The target is the Holliday junction nuclease RuvC from Agathobacter rectalis.

Target sequence: MAKEIIIAIDPSSTSLGYAIFIDGILNLEDGYGCIKQKQKVLVEQRVLNITSEIWSILKKLKNKRCKKTIVCEDAYVGQSINGSKPNYRIQGILIGLSEVIGADIHFVYPSHWRKVLNMQQKGLKRNDYKPISVAYVKNKYGIDVGDDTSDAICIGDAYLLEKKG

Starting minibinder sequence: MKLTREENLKIAAFEQFIKVFNELAKKVKPSKKKELEELKKEFEKAKNFKEMMDAIEKVEKLVAS

Here is the predicted structure of the unmutated complex.
């Protein structure tokens, strides 16, 4: 019986990455992936679709008798938290869903989880880091996954590494 | 009086659950209007995210029917 399940999320209304860790071990069978939405779909419908797909994943955990933790990348800007930005909407949904399934939820800045994994480099922009995450995941887990899935796996690994410290 | 980050995130969470419910409600067939009005009352009475999500799942099923 698992003692803890961690769900790491790289939020996006177009390409949301997720990764599930059972007792600190990435579920290589079916515990990672990406939820994609085409940009031509209106933002309200993209958020609705992402909500439905994320809930279908999270509700499987609702009745499990274990500690559940959601770790989500933070899209913090310090203002406009009630703004129309899709990532804020998805963060809000995840807070609500965390309470529905009885999970703790943590938000982490990209620079923080990259520092934990020794990826942070001065002068690099967000998209420069995507190949670094893909390479990290390939080297550690032996899988070839896209950049958003790779980021989610890295977020989970960073959380687990920091928790041990 | 300024709200904490956690309080602001919870307000955003309520707003998003409301938006999700309302977007689904728009998709309910007119023939199901009576059922929708009962689900709207259930959603308005919800005291926590669990009750809000219960109502959301019911309206989702109503849209699919």
């Amino acid at each position: 019986m698992a003692k803890e399940i961690i769900i790491a999320i790289d939020p996006s209304s177009t390409s949301l990455g997720y990764a599930i860790f059972i007792d600190g071990i990435l579920n290589l069978e079916d515990g990672y992936g990406c939820i994609k939405q085409k940009q031509k779909v209106l933002v309200e419908q993209r958020v609705l679709n992402i909500t439905s797909e994320i809930w279908s994943i999270l509700k499987k955990l609702k009745n499990k008798r274990c500690k559940k933790t959601i770790v989500c990348e933070d899209a913090y800007v310090g203002q406009s938290i009630n703004g129309s930005k899709p990532n804020y909407r998805i963060q809000g949904i995840l807070i609500g869903l965390s309470e529905v399934i009885g999970a703790d939820i943590h938000f982490v800045y990209p620079s923080h989880w990259r520092k934990v994994l020794n990826m942070q480099q001065k002068g690099l922009k967000r998209n420069d880091y995507k190949p670094i995450s893909v390479a990290y995941v390939k080297n550690k887990y032996g899988i070839d996954v896209g950049d958003d899935t790779s980021d989610a796996i890295c977020i989970g690994d960073a959380y687990l590494l920091e928790k041990k410290g | 009086m300024k709200l904490t980050r956690e309080e602001n995130l919870k307000i955003a969470a309520f707003e998003q659950f409301i938006k999700v419910f309302n977007e689904l409600a728009k998709k309910v067939k007119p023939s199901k209007k009576k059922e929708l009005e009962e689900l709207k009352k259930e959603f308005e009475k919800a005291k926590n995210f669990k009750e809000m999500m219960d109502a959301i799942e019911k309206v989702e099923k109503l849209v699919a029917s």

Nothing here is measured in the laboratory: the structures and all effects on binding are computed predictions.

## Variant 1: Met53Phe

Met53Phe, in the binder's third helix, is predicted to be advantageous. Methionine lies against the target's Trp55, Leu97 and Val100; phenylalanine keeps these partners and also reaches Thr51. A broad, rigid ring probably fills this largely hydrophobic patch better than a flexible chain does. The variant becomes the running best.

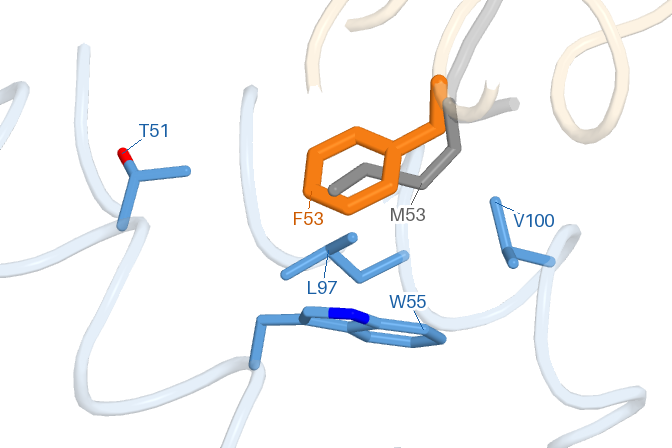
Met53Phe beside the target's Thr51, Trp55, Leu97 and Val100, with the old side chain gray, the new one orange and target residues blue. Here and below, any dashes link polar atoms that lie close in one sampled model; some don't hold up in repeat predictions, and the text doesn't count them.

## Variant 2: Phe53Ile

The predicted effect of Phe53Ile is negative. Isoleucine still meets the target's Trp55, Leu97 and Val100 but falls short of Thr51, and the binder's Phe17 loses touch with Val100. Hydrophobicity alone seems insufficient here, and Phe53 stays.

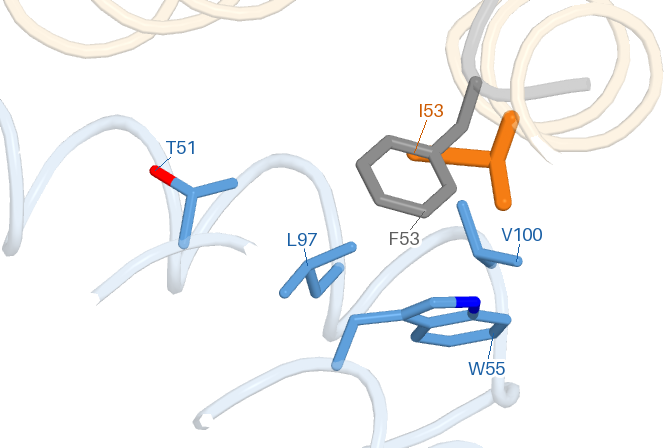
Phe53Ile with the target's Thr51, Trp55, Leu97 and Val100.

## Variant 3: Leu24Ile

Leu24Ile, in the first helix, brings a large predicted loss. Leucine rests on the target's Leu48, whereas isoleucine finds no lasting partner, and the binder's Ala13, Gln16 and Phe17 also give up packing contacts. Branching next to the backbone may suit both the helix and the approach to Leu48 poorly. Leu24 is kept.

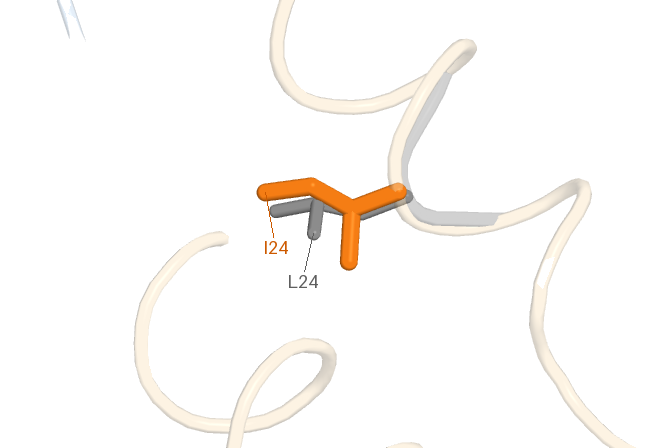
Leu24Ile, with the old binder laid onto the new pose and no target residue near enough to draw.

## Variant 4: Leu24Ser

Leu24Ser is predicted to be damaging. The small, polar serine only grazes the target's Leu48, and the binder's Gln16 loses its hydrogen bond to the target's Arg89. Both replacements at position 24 suggest that leucine's fit matters in this pose, although the contacts do not explain why serine costs less than isoleucine. The running best stands.

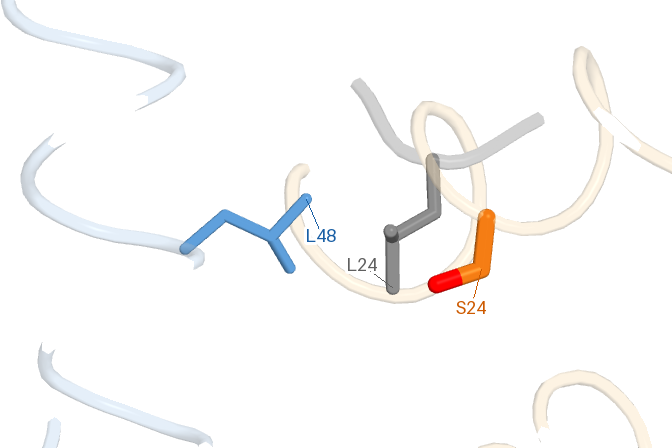
Leu24Ser next to the target's Leu48.

## Variant 5: Phe17Ser

Phe17Ser gives a predicted loss. This first-helix ring spreads across the target's Ile93, Gly96, Leu97 and Val100, while serine makes only faint contact with Ile93, and the binder shifts. Having no side chain, Gly96 leaves room for a ring, and serine probably leaves that nonpolar space unfilled. Phe17 remains.

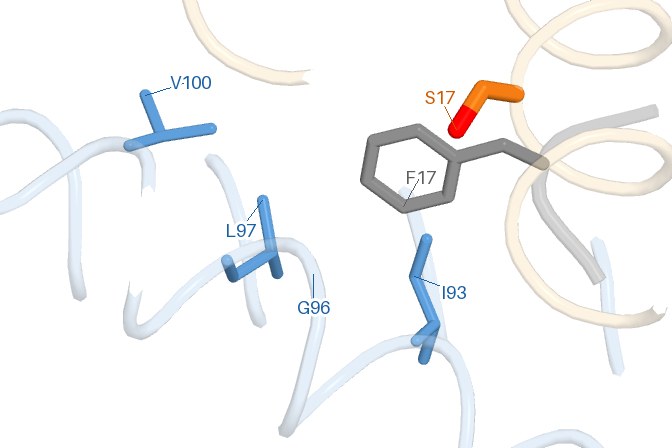
Phe17Ser with the target's Ile93, Gly96, Leu97 and Val100.

## Variant 6: Gln16Tyr

Gln16Tyr is predicted to be severely damaging. Glutamine, in the first helix, hydrogen-bonds to the target's Arg89 and lies along Gly92 and Ile93. Tyrosine keeps Ile93 but turns toward Leu48 and Thr51, hydrogen-bonding to the latter. The pose changes, and the binder's Ala13 and Val20 part from the target's Ile95 and Leu48, respectively. The ring may be too bulky to fit without displacing the helix, and it is not carried forward.

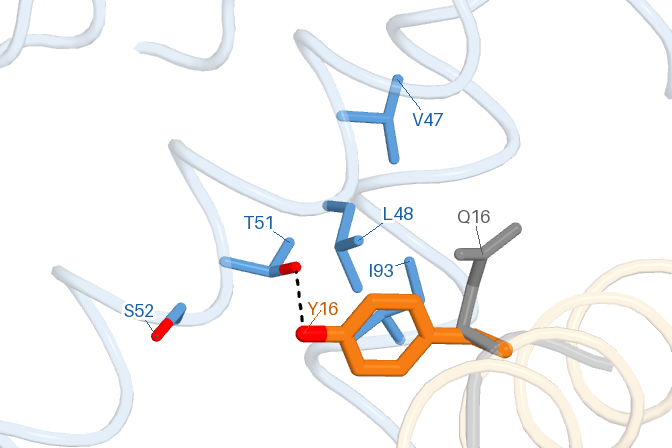
Gln16Tyr with the target's Val47, Leu48, Thr51, Ser52 and Ile93, the old binder laid onto the new pose.

## Variant 7: Glu23Arg

Glu23Arg yields a predicted gain. Glutamate at this first-helix position sits close to the target's Glu44, a pairing of like charges. Arginine removes that pairing, retains contact with Leu48 and hydrogen-bonds to Asn49 and Ser52 as the binder settles into a shifted pose. Charge relief, the new bonds or the repositioning could each contribute. This variant is the new running best.

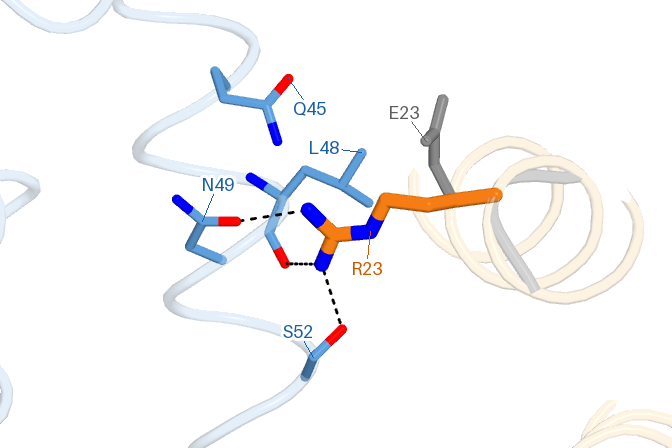
Glu23Arg with the target's Gln45, Leu48, Asn49 and Ser52, the old binder laid onto the new pose.

## Variant 8: Phe53Ile

With Arg23 in place, Phe53Ile is again predicted to be damaging. Both side chains now touch the same target residues, Trp55, Leu97 and Val100, so reaching Thr51 cannot be the whole reason for preferring phenylalanine. The ring may cover the patch more fully or support the binder's Phe17, which here loses the target's Ile93. Phe53 is retained.

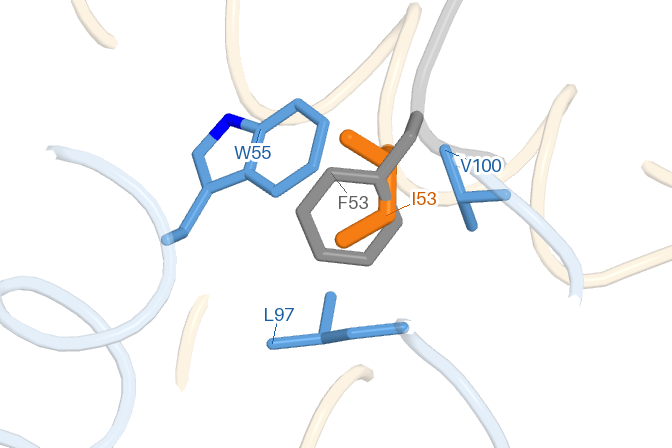
Phe53Ile with the target's Trp55, Leu97 and Val100.

## Variant 9: Val20Phe

For Val20Phe, the predicted effect is positive. Valine, in the first helix, touches the target's Leu48 and Thr51. Phenylalanine gives up Leu48, keeps Thr51 and extends to Ser52 and Trp55, plausibly burying more surface. Nearby, the binder's Arg23 trades its hydrogen bond with the target's Ser52 for one with Gln45. Phe20 joins Arg23 and Phe53 in the running best.

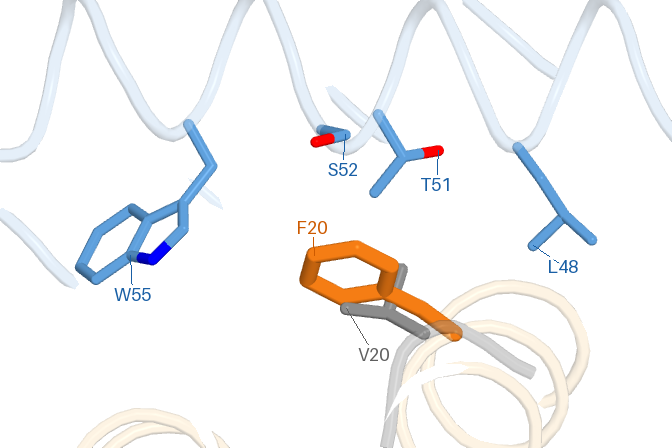
Val20Phe with the target's Leu48, Thr51, Ser52 and Trp55.

## Variant 10: Phe49Trp

A predicted loss follows from Phe49Trp, in the third helix. Tryptophan preserves phenylalanine's packing against the target's Gly96 and Glu99 and adds Ile95, but the salt bridge from the binder's Lys10 to Glu99 disappears. The larger ring may crowd that charge pair, so Phe49 stays.

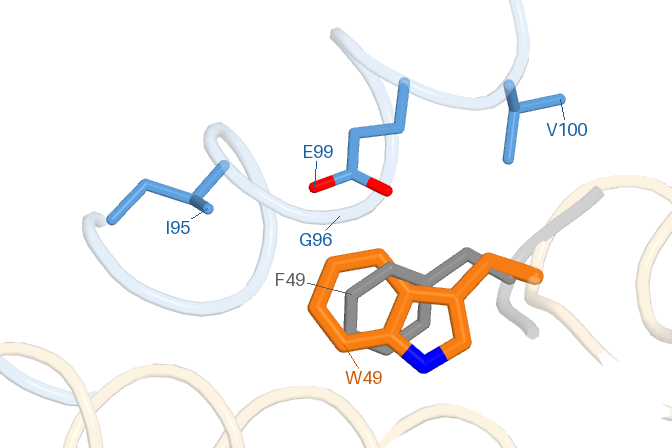
Phe49Trp with the target's Ile95, Gly96, Glu99 and Val100.

## Variant 11: Phe53Tyr

Phe53Tyr has a negative predicted effect. Tyrosine meets the same target residues as phenylalanine, Trp55, Leu97 and Val100, but its hydroxyl gains no hydrogen bond to the target. A polar tip may be costly in such nonpolar surroundings. The running best keeps the plain ring.

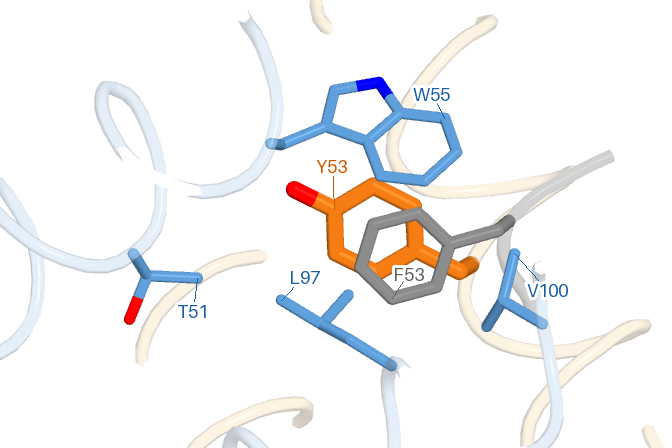
Phe53Tyr with the target's Thr51, Trp55, Leu97 and Val100.

## Variant 12: Glu60Gly

Glu60Gly is predicted to be damaging. Near the end of the third helix, glutamate hydrogen-bonds to the target's Trp55 and forms a salt bridge with Lys59. Glycine can do neither, and its flexibility may also loosen the helix. Glu60 is kept.

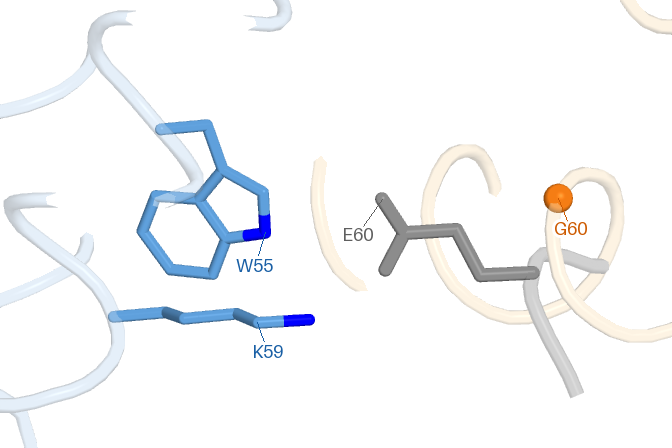
Glu60Gly beside the target's Trp55 and Lys59.

## Variant 13: Glu57Gln

Glu57Gln, also in the third helix, produces a predicted loss. Glutamine lies against the target's Trp55 as glutamate does, but the salt bridge to Lys62 is gone. Because the two side chains are so similar in shape, the missing charge is the likely cause. Glu57 remains.

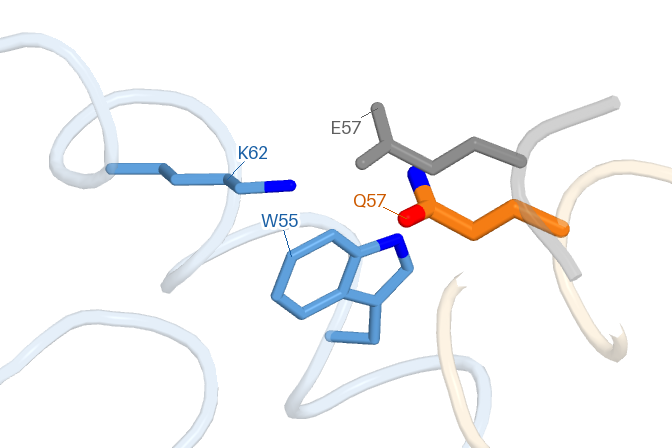
Glu57Gln beside the target's Trp55 and Lys62.

## Variant 14: Phe20Tyr

Phe20Tyr is predicted to be tolerated, with no clear change. Tyrosine holds on to the target's Thr51 and Ser52 but not Trp55. The advantage of a ring over valine therefore seems not to depend on touching Trp55. With nothing gained, the running best keeps Phe20.

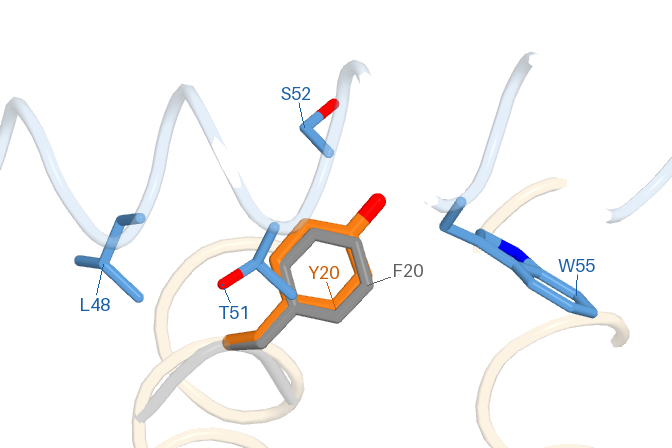
Phe20Tyr with the target's Leu48, Thr51, Ser52 and Trp55.

## Variant 15: Arg23Ser

The predicted effect of Arg23Ser is roughly neutral. Serine still touches the target's Leu48 but lacks arginine's hydrogen bonds to Gln45, Asn49 and the Leu48 backbone. The binder's Gln16 picks up bonds to the target's Thr51 and Arg89, which may compensate. The result suggests that Glu23Arg helps more by removing a negative charge than by adding hydrogen bonds. Arg23 stays.

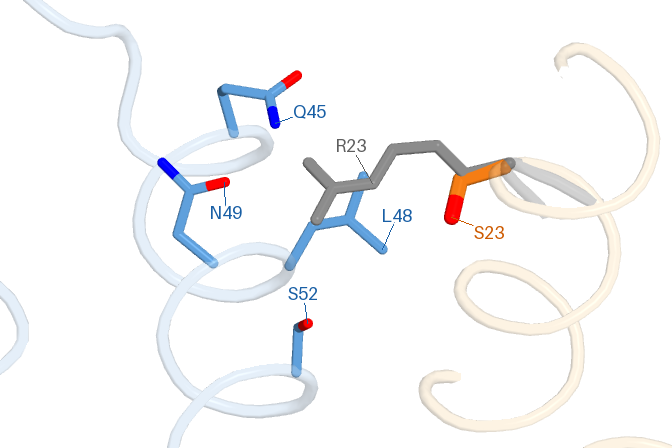
Arg23Ser with the target's Gln45, Leu48, Asn49 and Ser52.

## Variant 16: Glu60Arg

Glu60Arg leads to a large predicted loss. The hydrogen bond to the target's Trp55 vanishes, and the salt bridge with Lys59 gives way to neighboring positive charges. Reversing the charge costs more than deleting the side chain, consistent with repulsion on top of lost attraction. The running best is unchanged.

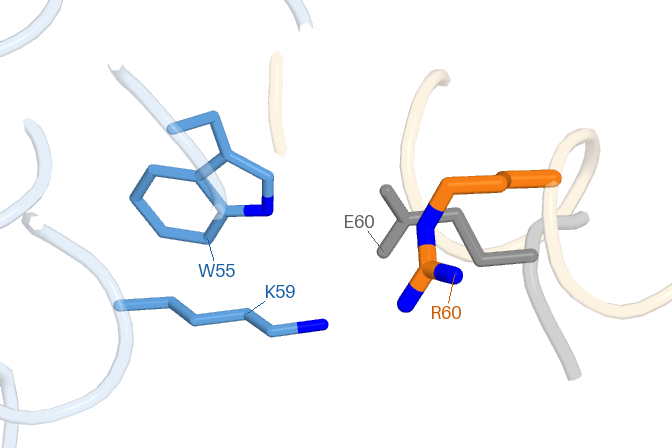
Glu60Arg beside the target's Trp55 and Lys59.

## Variant 17: Asn8Tyr

Asn8Tyr, early in the first helix, is predicted to be tolerated without clear benefit. Asparagine just brushes the target's Tyr88, whereas tyrosine lies against Ile81 and Gly83 and hydrogen-bonds to the Gly83 backbone. These added contacts at the rim of the interface apparently count for little, and Asn8 is retained.

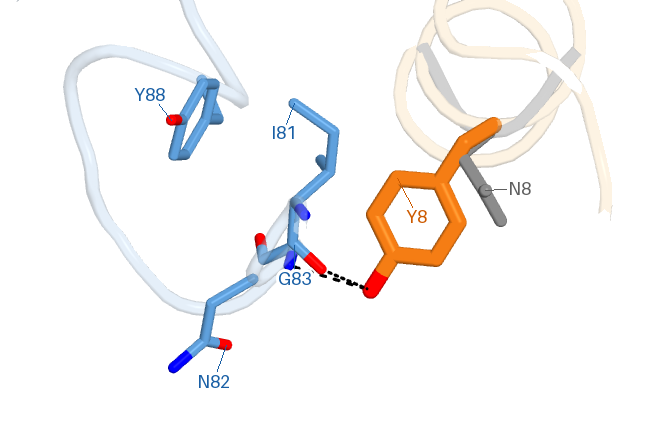
Asn8Tyr with the target's Ile81, Asn82, Gly83 and Tyr88.

## Variant 18: Lys50Ala

Lys50Ala, in the third helix, makes little predicted difference. It removes a positive charge near the target's Lys62 and leaves a methyl group that scarcely reaches Val100. Any repulsion may be mild, since flexible lysines can turn toward solvent. The substitution is not carried forward.

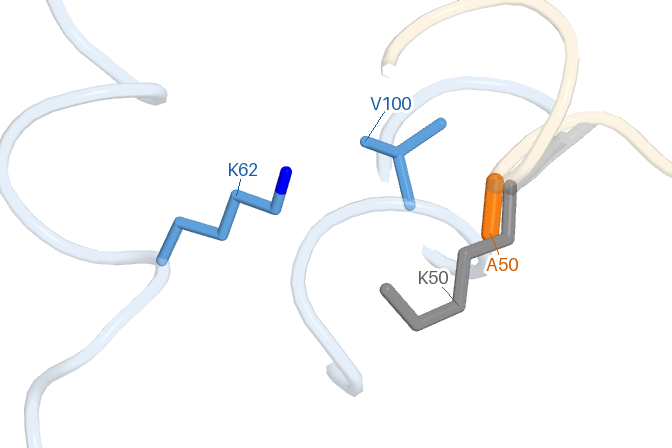
Lys50Ala with the target's Lys62 and Val100.

## The final design and the target's preferences

The best design overall is variant 9, which carries Val20Phe + Glu23Arg + Met53Phe. It is predicted to be far better than the starting binder, and its interface is modelled with confidence.

Final sequence: MKLTREENLKIAAFEQFIKFFNRLAKKVKPSKKKELEELKKEFEKAKNFKEMFDAIEKVEKLVAS

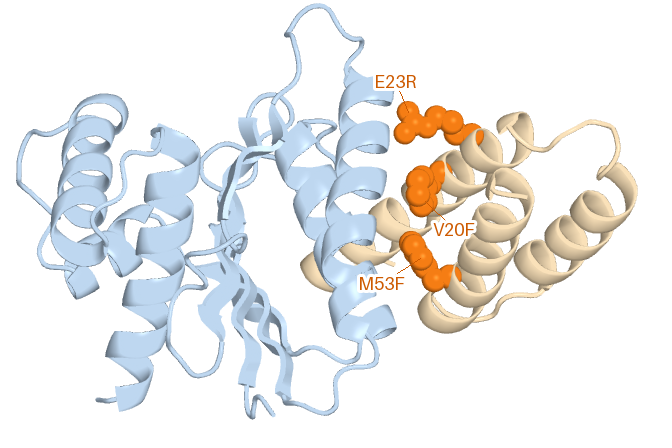
The final complex, with the target pale blue, the binder pale orange and the side chains that differ from the start as orange spheres.

The predictions favor an aromatic center. The binder's Phe17 covers the target's Thr51, Ile93, Gly96 and Leu97, Phe49 lies over Gly96 and Glu99, and Phe53 meets Trp55, Leu97 and Val100. Position 20 accepts either phenylalanine or tyrosine against Thr51 and Ser52, while position 53 prefers phenylalanine to methionine, isoleucine and tyrosine. Leucine is favored at position 24, though that evidence comes from an earlier pose and Leu24 is not among the final contacts.

Around this center, the predictions favor matched charges: glutamates at binder positions 57 and 60 opposite the target's Lys62 and Lys59, and a nonacidic residue such as arginine or serine at 23. The binder's Arg5, Lys10 and Lys19 also pair with the target's Asp74, Glu99 and Glu44, respectively, but their importance is untested. Positions 8 and 50 appear permissive.

The changes predicted to hurt most are tyrosine at binder position 16, isoleucine at 24 and a positive charge at 60. Shrinking Phe17, enlarging Phe49 and neutralizing either third-helix glutamate at the interface are also disfavored.